Designing a minibinder for a cyclic nucleotide-binding domain

The target was a cyclic nucleotide-binding domain-containing protein from an Actinomycetes bacterium.

Target sequence: MDIEKLRSIPLFAGLSDHGLERVAELSTEFEEPAGWVLIEVGQPGSGMFVLEEGTVEVRTPDGREWELGPGDFFGELALLTDHPRIARIRTKTPVRCLAISRTDFSELLREEPEIAVAMLPTLAERIDSPH

Starting binder sequence: HYKAYFEDPGKDPEEKERLKEQEKKERTELIVFFFEAVIAYMEKKKEKKKESEATKEEFERIKRAIEKLSKKLLKSEEAEEYLEKEMDEVLKGN

Predicted structure:
């Protein structure tokens, strides 16, 4: 995993080299082809994702759609709420992502609290409505 | 691809209920820990720098976001009161 690529991700932009190394150690990098369903509505969730490359489509049951691109994170609300996954997330292009489990997320936050602060605006927006 | 986030709790109703309760407890603990991390950031920044207008604006945005998120994420008055006290302490004497 390339630490300099991680620095370009807004969630990690404020971290030291040591902090970026910890992100690399606590995350699992993976790839999926276009058309792959990463998150299905109603599934329980135990991790979050950070999109490194490619785009995904977010679709709610009421038919609203939008895209997420490189640098965006998703799946975090299932870690923080008791609601099932509220949107379907499917790849539109081939993607490369980081996966961060609940346990690894807790450890990362202990070491790098700036990550929690970086997530706040997005969380506050998303908790009200995906629009 | 990575599938560790799709766990099957099994079909035993008693085991399913126990796992559901454990996940709820862990989620609540994670939420509190998440907000404690934000407060730790604010404490660290307050110690290292004099209050600037930009820092005051950042802390106000953080306070508003935490207030909004805690109301929607926490289902425990005790946890909400704990976090409110911690936030008040970090903002005290600014």
């Amino acid at each position: 995993m390339d630490i300099e690529k991680l620095r370009s991700i807004p969630l990690f932009a404020g971290l030291s080299d040591h902090g970026l190394e910890r992100v690399a150690e606590l995350s699992t990098e993976f790839e999926e082809p276009a058309g792959w369903v990463l998150i299905e509505v109603g599934q329980p969730g135990s991790g979050m994702f950070v999109l490194e490359e490619g785009t995904v489509e977010v679709r709610t049951p009421d038919g609203r759609e939008w895209e997420l691109g490189p640098g965006d994170f998703f799946g975090e609300l299932a870690l923080l709420t008791d609601h099932p996954r509220i949107a379907r997330i499917r790849t539109k292009t081939p993607v490369r992502c980081l996966a961060i489990s609940r346990t690894d997320f807790s450890e990362l936050l202990r070491e790098e609290p700036e990550i929690a602060v970086a997530m706040l605006p997005t969380l506050a927006e998303r908790i009200d409505s995906p629009h | 691809h990575y599938k560790a986030y799709f766990e099957d709790p099994g079909k035993d109703p008693e085991e399913k209920e126990r796992l559901k309760e454990q996940e709820k407890k862990e989620r609540t603990e994670l939420i509190v820990f998440f907000f404690e991390a934000v407060i730790a950031y604010m404490e660290k920044k307050k110690e290292k720098k004099k209050e600037s207008e930009a820092t005051k604006e950042e802390f106000e945005r953080i306070k508003r976001a935490i207030e909004k998120l805690s109301k929607k994420l926490l289902k425990s008055e005790e946890a909400e009161e704990y976090l409110e006290k911690e936030m008040d302490e970090v903002l005290k004497g600014n």

All structures here were modeled, so every effect on binding is a prediction, not a measurement.

Variant 1. K44R/Y82N gave a predicted gain over the start and became the working design. On the binder's second helix, Lys44 had made no lasting contact, whereas Arg44 grazed target Pro113. Binder position 82, on the fourth helix, had no steady partner before or after. Elsewhere, binder Ile62 picked up target Val117, and binder Phe34 lost target Phe105. These small shifts did not clearly explain the gain.

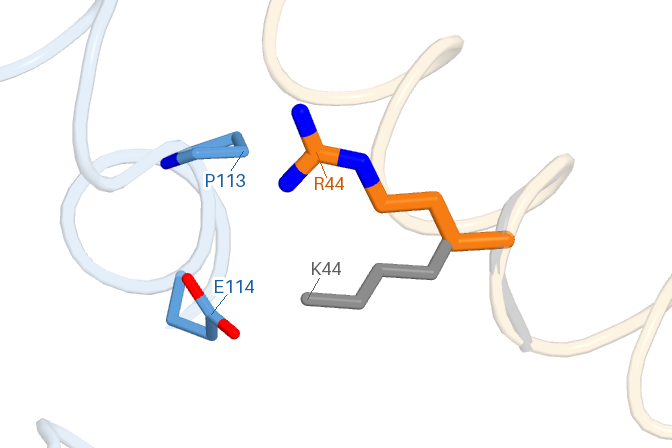
K44R near target Pro113 and Glu114, with the old side chain in gray, the new one in orange and target residues in blue. Here and below, any dashes link polar atoms that lie close in one sampled model; the text goes by what most predictions agree on, which may be fewer bonds.

Variant 2. E7N/Y41H was far inferior by the score and was discarded. Tyr41, on the binder's second helix, had rested against target Glu114 and Val117; the smaller histidine kept only Val117. Binder loop position 7 merely brushed the target with either side chain. Reduced coverage at position 41 was therefore the likelier cause, although the swaps were not tested separately.

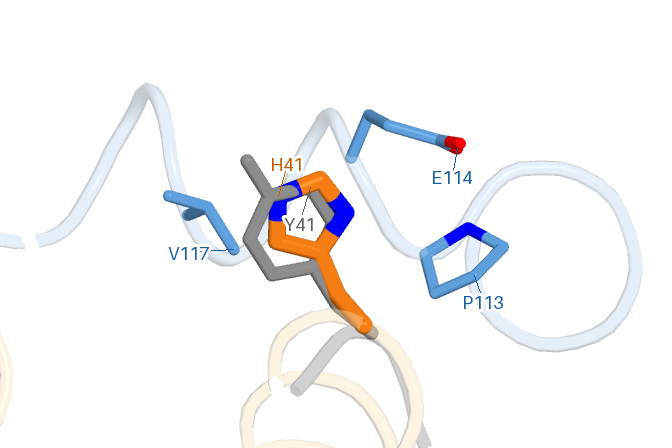
Y41H beside target Pro113, Glu114 and Val117.

Variant 3. Y5E/F6Y/R27F brought a large predicted loss and was dropped. Arg27, on the binder's second helix, had lain along target residues Leu79 to Asp82 and hydrogen-bonded to the backbone of Thr81. Phenylalanine preserved the packing but could not donate that bond. On the binder's first helix, Glu5 traded packing against target Phe30 and Phe49 for a backbone hydrogen bond with Ser46, and binder Tyr6 only skimmed the surface where Phe6 had been seated. Any of these changes could have contributed.

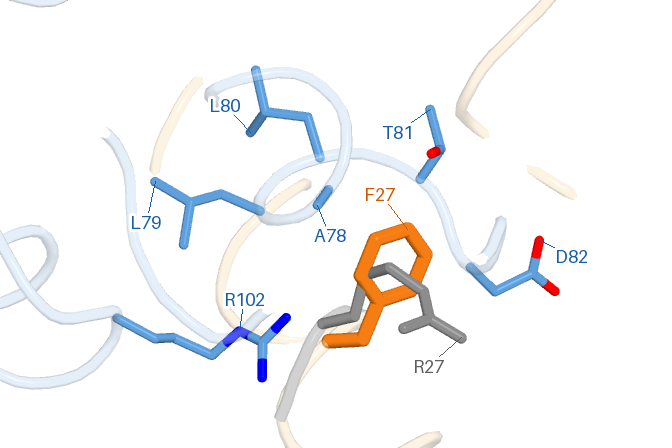
R27F with target Ala78 through Asp82 and Arg102.

Variant 4. L30I/L73K was computed to be strongly unfavorable and was not kept. Binder Ile30, on the second helix, retained target Leu80, Phe105 and Ser106 but lost Leu79. On the binder's third helix, Leu73 had touched target Leu80, while lysine found no stable partner. Binder Arg27, Ile31 and Ala37 also lost packing, despite new hydrogen bonds to target Thr103 and Ser106. A charge beside a nonpolar patch, or isoleucine's branching near the backbone, may have disturbed the fit.

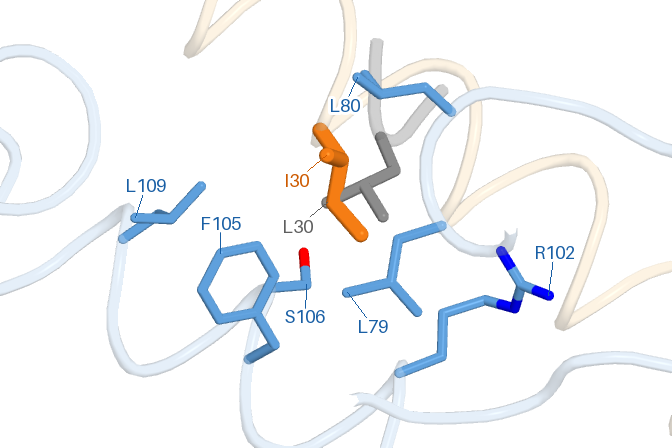
L30I among target Leu79, Leu80, Phe105 and Ser106.

Variant 5. F6G/E23T/L30T was computed to be neutral, leaving the working design unchanged. Binder Gly6 gave up packing against target Ser46, Gly47 and Ser101, and binder Thr23 lost glutamate's salt bridge to target Arg102. Binder Thr30 no longer reached target Leu79, Leu80 or Ser106, but kept Phe105 and hydrogen-bonded to Arg102. That bond may have offset part of what was lost.

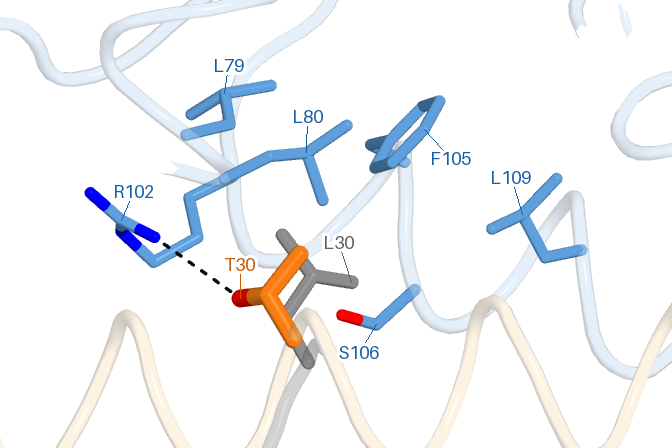
L30T among target Leu79, Leu80, Arg102 and Phe105.

Variant 6. R27L/L30H/L73M came out about level by the score and was not adopted. Binder Leu27 stayed against target Leu80, Thr81 and Asp82 without the backbone hydrogen bond, while binder His30 exchanged leucine's contacts for target Arg102. Binder Met73, flexible and nonpolar, kept target Leu80. Binder Phe34 gained target Leu80 and Phe105, perhaps covering surface that position 30 had vacated.

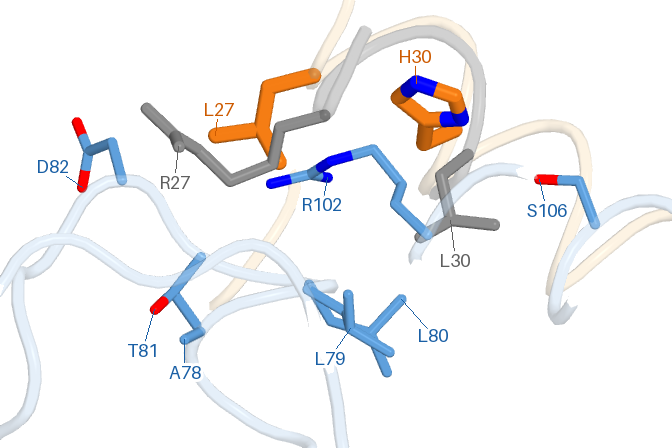
R27L/L30H with target Leu79 through Asp82, Arg102 and Ser106.

Variant 7. With F6N/R27Y/L73R, the predicted loss was large, and the variant was rejected. The binder could not be placed reliably on the target, so there were no new contacts to interpret. All three original side chains had packed against the target. As in variant 4, a positive charge replaced binder Leu73, and as in variant 3, a ring replaced binder Arg27; both were plausible but unproven causes.

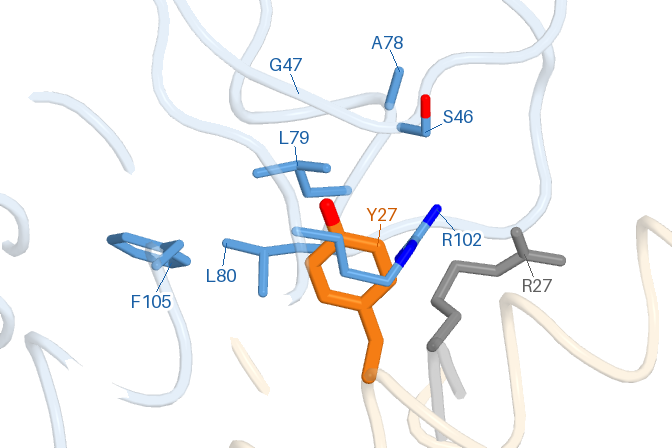
R27Y, with the variant laid onto the earlier design's pose, near target Leu79, Leu80, Arg102 and Phe105.

Variant 8. Y2G/K3Y produced no clear predicted change and was set aside. Tyr2, on the binder's first helix, had leaned on target Phe30, whereas glycine only brushed target Trp36 and Val37. Binder Tyr3 lost lysine's faint contact with target Trp36. This tip of the binder appeared to contribute little.

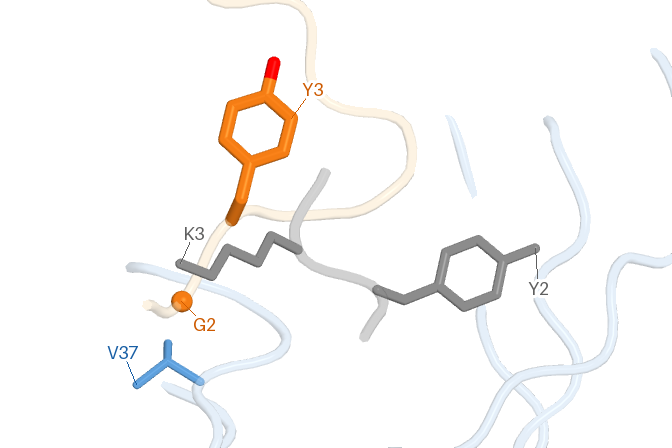
Y2G/K3Y near target Val37, with the old binder laid onto the new pose.

Variant 9. K16R/I31V/F33T was superior by the score, and all three swaps joined the working design. All lay on the binder's second helix, where position 16 had no lasting target contact either way. Binder Val31 kept target Leu80 with a shorter side chain. Binder Thr33 held target Leu109 and Arg110 but released Ser106, and binder Ala37 gained target Leu109. Removing the bulky ring may have let the helix settle more closely, but no single swap could be credited.

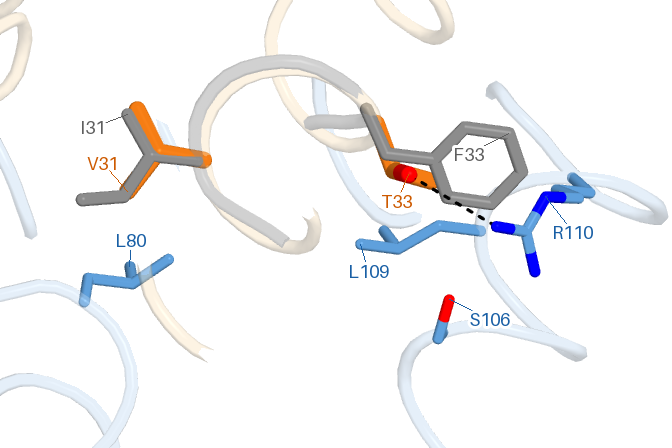
I31V/F33T against target Leu80, Ser106, Leu109 and Arg110.

Variant 10. K3Y/I66V/E86R roughly tied with the new working design by the score and was not retained. None of the original residues had steadily engaged the target. Binder Tyr3 now made a backbone-to-backbone hydrogen bond with target Val37, and binder Val66, on the third helix, reached target Leu120; binder Arg86 remained uninvolved. Binder Val38 lost target Ala116. Added contacts did not amount to a predicted benefit.

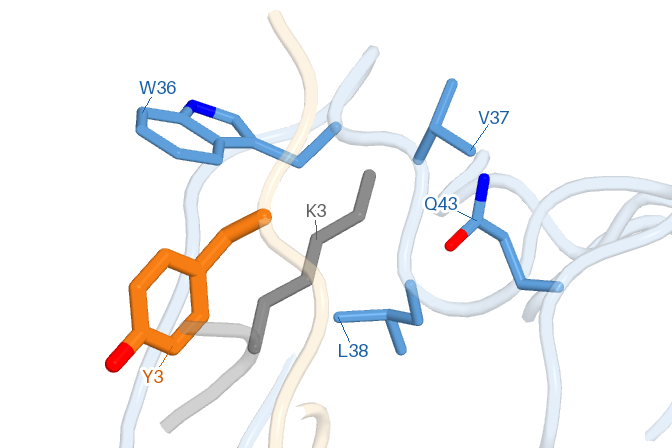
K3Y beside target Trp36, Val37, Leu38 and Gln43.

Variant 11. K3Y/A65T/L73M was neutral by the score, so the working design stood. On the third helix, binder Thr65 kept target Leu120 and binder Met73 kept target Leu80. Binder Tyr3 grazed target Gln43, and other packing grew along the first helix while thinning along the third. Methionine again seemed an adequate nonpolar substitute at position 73.

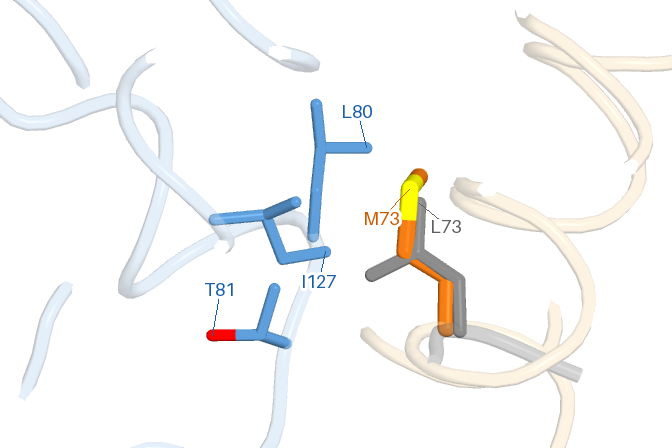
L73M near target Leu80, Thr81 and Ile127.

Variant 12. K68Y/K92N yielded neither a predicted gain nor a loss and was left behind. Lys68, on the binder's third helix, had hydrogen-bonded to the backbone of target Ala124 and formed a salt bridge with target Asp128. Tyrosine instead lay against target Ala124 and Ile127 and hydrogen-bonded to Asp128, apparently an even exchange. Binder loop position 92 had no stable partner in either form.

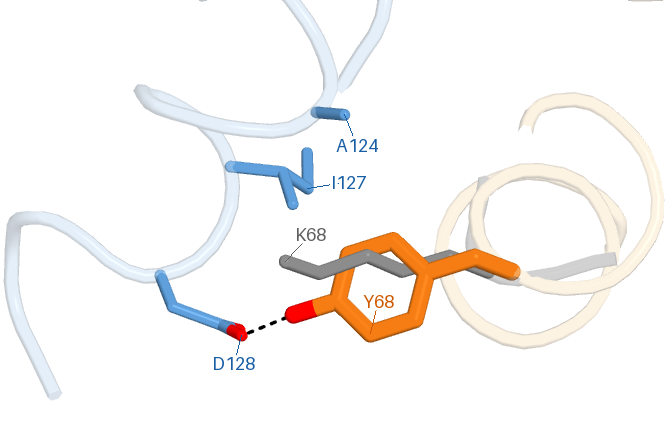
K68Y beside target Ala124, Ile127 and Asp128.

Variant 13. R27M/L69W was computed to be highly unfavorable and was discarded. Binder Met27 lost arginine's packing against target Leu79, its hydrogen bond to Thr81 and the salt bridge it made with Asp82 in this working design. On the third helix, binder Trp69 added target Leu120 to leucine's partners, but binder Lys68 lost packing against target Ala124, and binder Leu73 lost target Leu80. Since variant 6 had tolerated a nonpolar residue at 27, crowding by tryptophan was a reasonable suspicion, though it was not isolated.

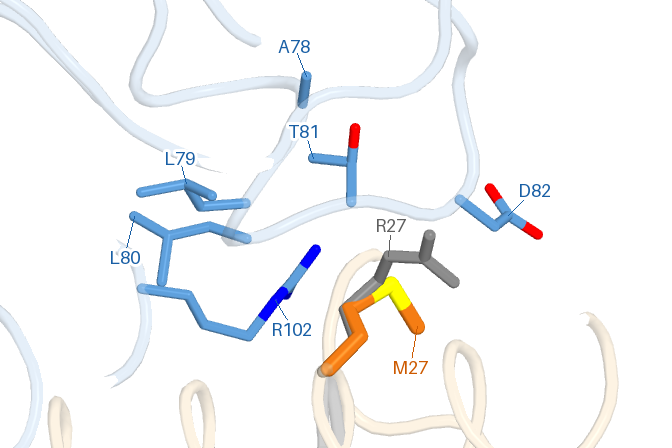
R27M with target Ala78 through Asp82 and Arg102.

Variant 14. Y2M/E23Q/K75N left the prediction essentially unchanged and was not carried forward. Binder Met2 gave up tyrosine's packing against target Thr28 and Ala99. Binder Gln23 lost the salt bridge to target Arg102, and binder Asn75, in a loop, lost the one to target Asp82. Such charge pairs often add little when water can solvate both partners, which may have applied here.

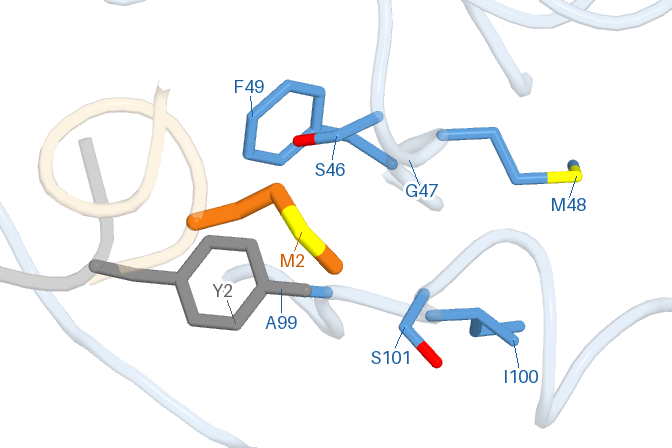
Y2M near target Ser46, Phe49 and Ala99.

Variant 15. K3E/R27Q was computed to be neutral and was not taken up. Binder position 3 still had no steady contact. Binder Gln27 lost the salt bridge to target Asp82 but packed against target Leu80 and Thr81 and hydrogen-bonded to the Leu80 backbone. It also removed a positive charge from beside target Arg102, so reduced repulsion may have balanced the lost attraction.

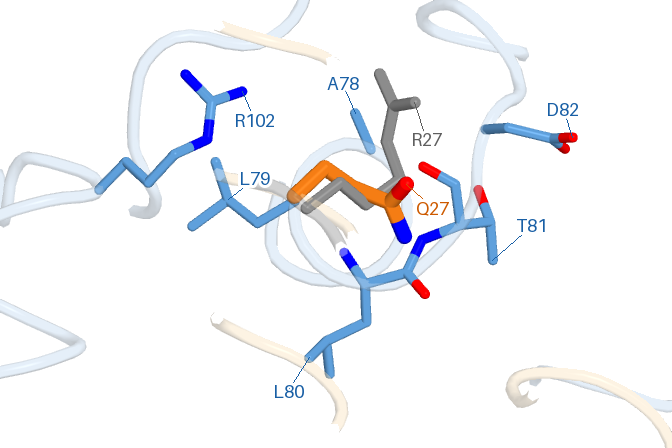
R27Q beside target Leu80, Thr81, Asp82 and Arg102.

Variant 16. For K3Y/Y5T/E26Q, the score was about even, and the working design stayed. Binder positions 3 and 5 made at most glancing contacts before and after. On the second helix, binder Gln26 still rested against target Arg102 but lacked glutamate's salt bridge, suggesting another dispensable charge pair.

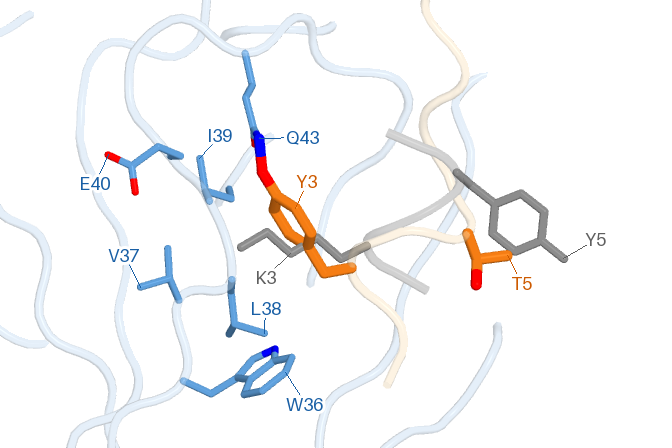
K3Y/Y5T near target Trp36 through Glu40 and Gln43.

Variant 17. E23D/K75H made no appreciable predicted difference and was not kept. Binder Asp23, though shorter than glutamate, preserved the salt bridge to target Arg102. Binder His75 only grazed target Asp82, with which lysine had paired, and binder Lys72 lost its bridge to target Asp128. Again, the prediction seemed insensitive to individual salt bridges.

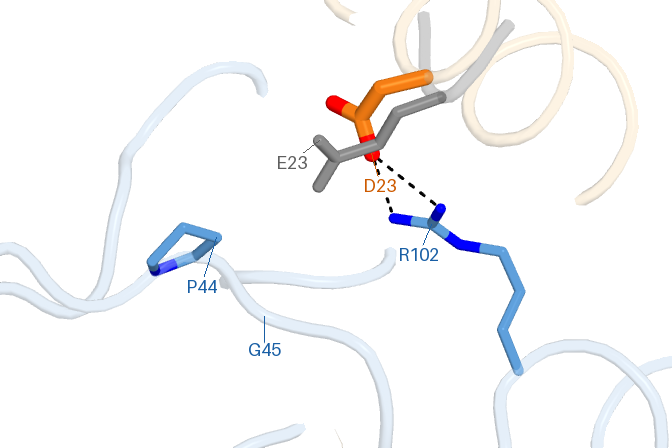
E23D near target Pro44, Gly45 and Arg102.

The best design overall was variant 9, which carried K16R/I31V/F33T/K44R/Y82N. It was far superior to the start by the score, and its interface was predicted with confidence.

Final binder sequence: HYKAYFEDPGKDPEERERLKEQEKKERTELVVTFFEAVIAYMERKKEKKKESEATKEEFERIKRAIEKLSKKLLKSEEAEENLEKEMDEVLKGN

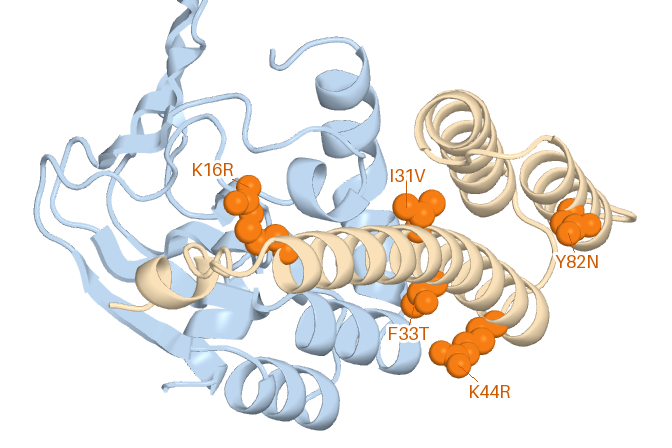
The final complex, with the target in pale blue, the binder in pale orange and side chains that differ from the start as orange spheres.

The predictions favored a binder whose second and third helices covered the target's nonpolar surface. Binder Phe34 lay among target Leu109, Ala116, Met119, Leu120 and Leu123, supported by binder Ala37, Val38, Ile62, Ala65 and Leu69. Most of these were never swapped, so their importance was inferred from contacts. Around them, the favored binder residues were tyrosine at 41 against target Glu114 and Val117, leucine or methionine at 73 against target Leu80, and compact side chains at 31 and 33. Those last two, like binder Arg44, arrived only in combined swaps.

At binder position 27, arginine or glutamine could bond to the target's backbone, although leucine was also tolerated. Binder Leu30 packed broadly, yet threonine and histidine appeared there in neutral variants. Individual salt bridges and contacts at the binder's N-terminal tip seemed to matter little. The predictions argued against variants with a positive charge at 73, an aromatic ring at 27, histidine at 41, isoleucine at 30, or tryptophan at 69 paired with methionine at 27, though none of these swaps was tested alone.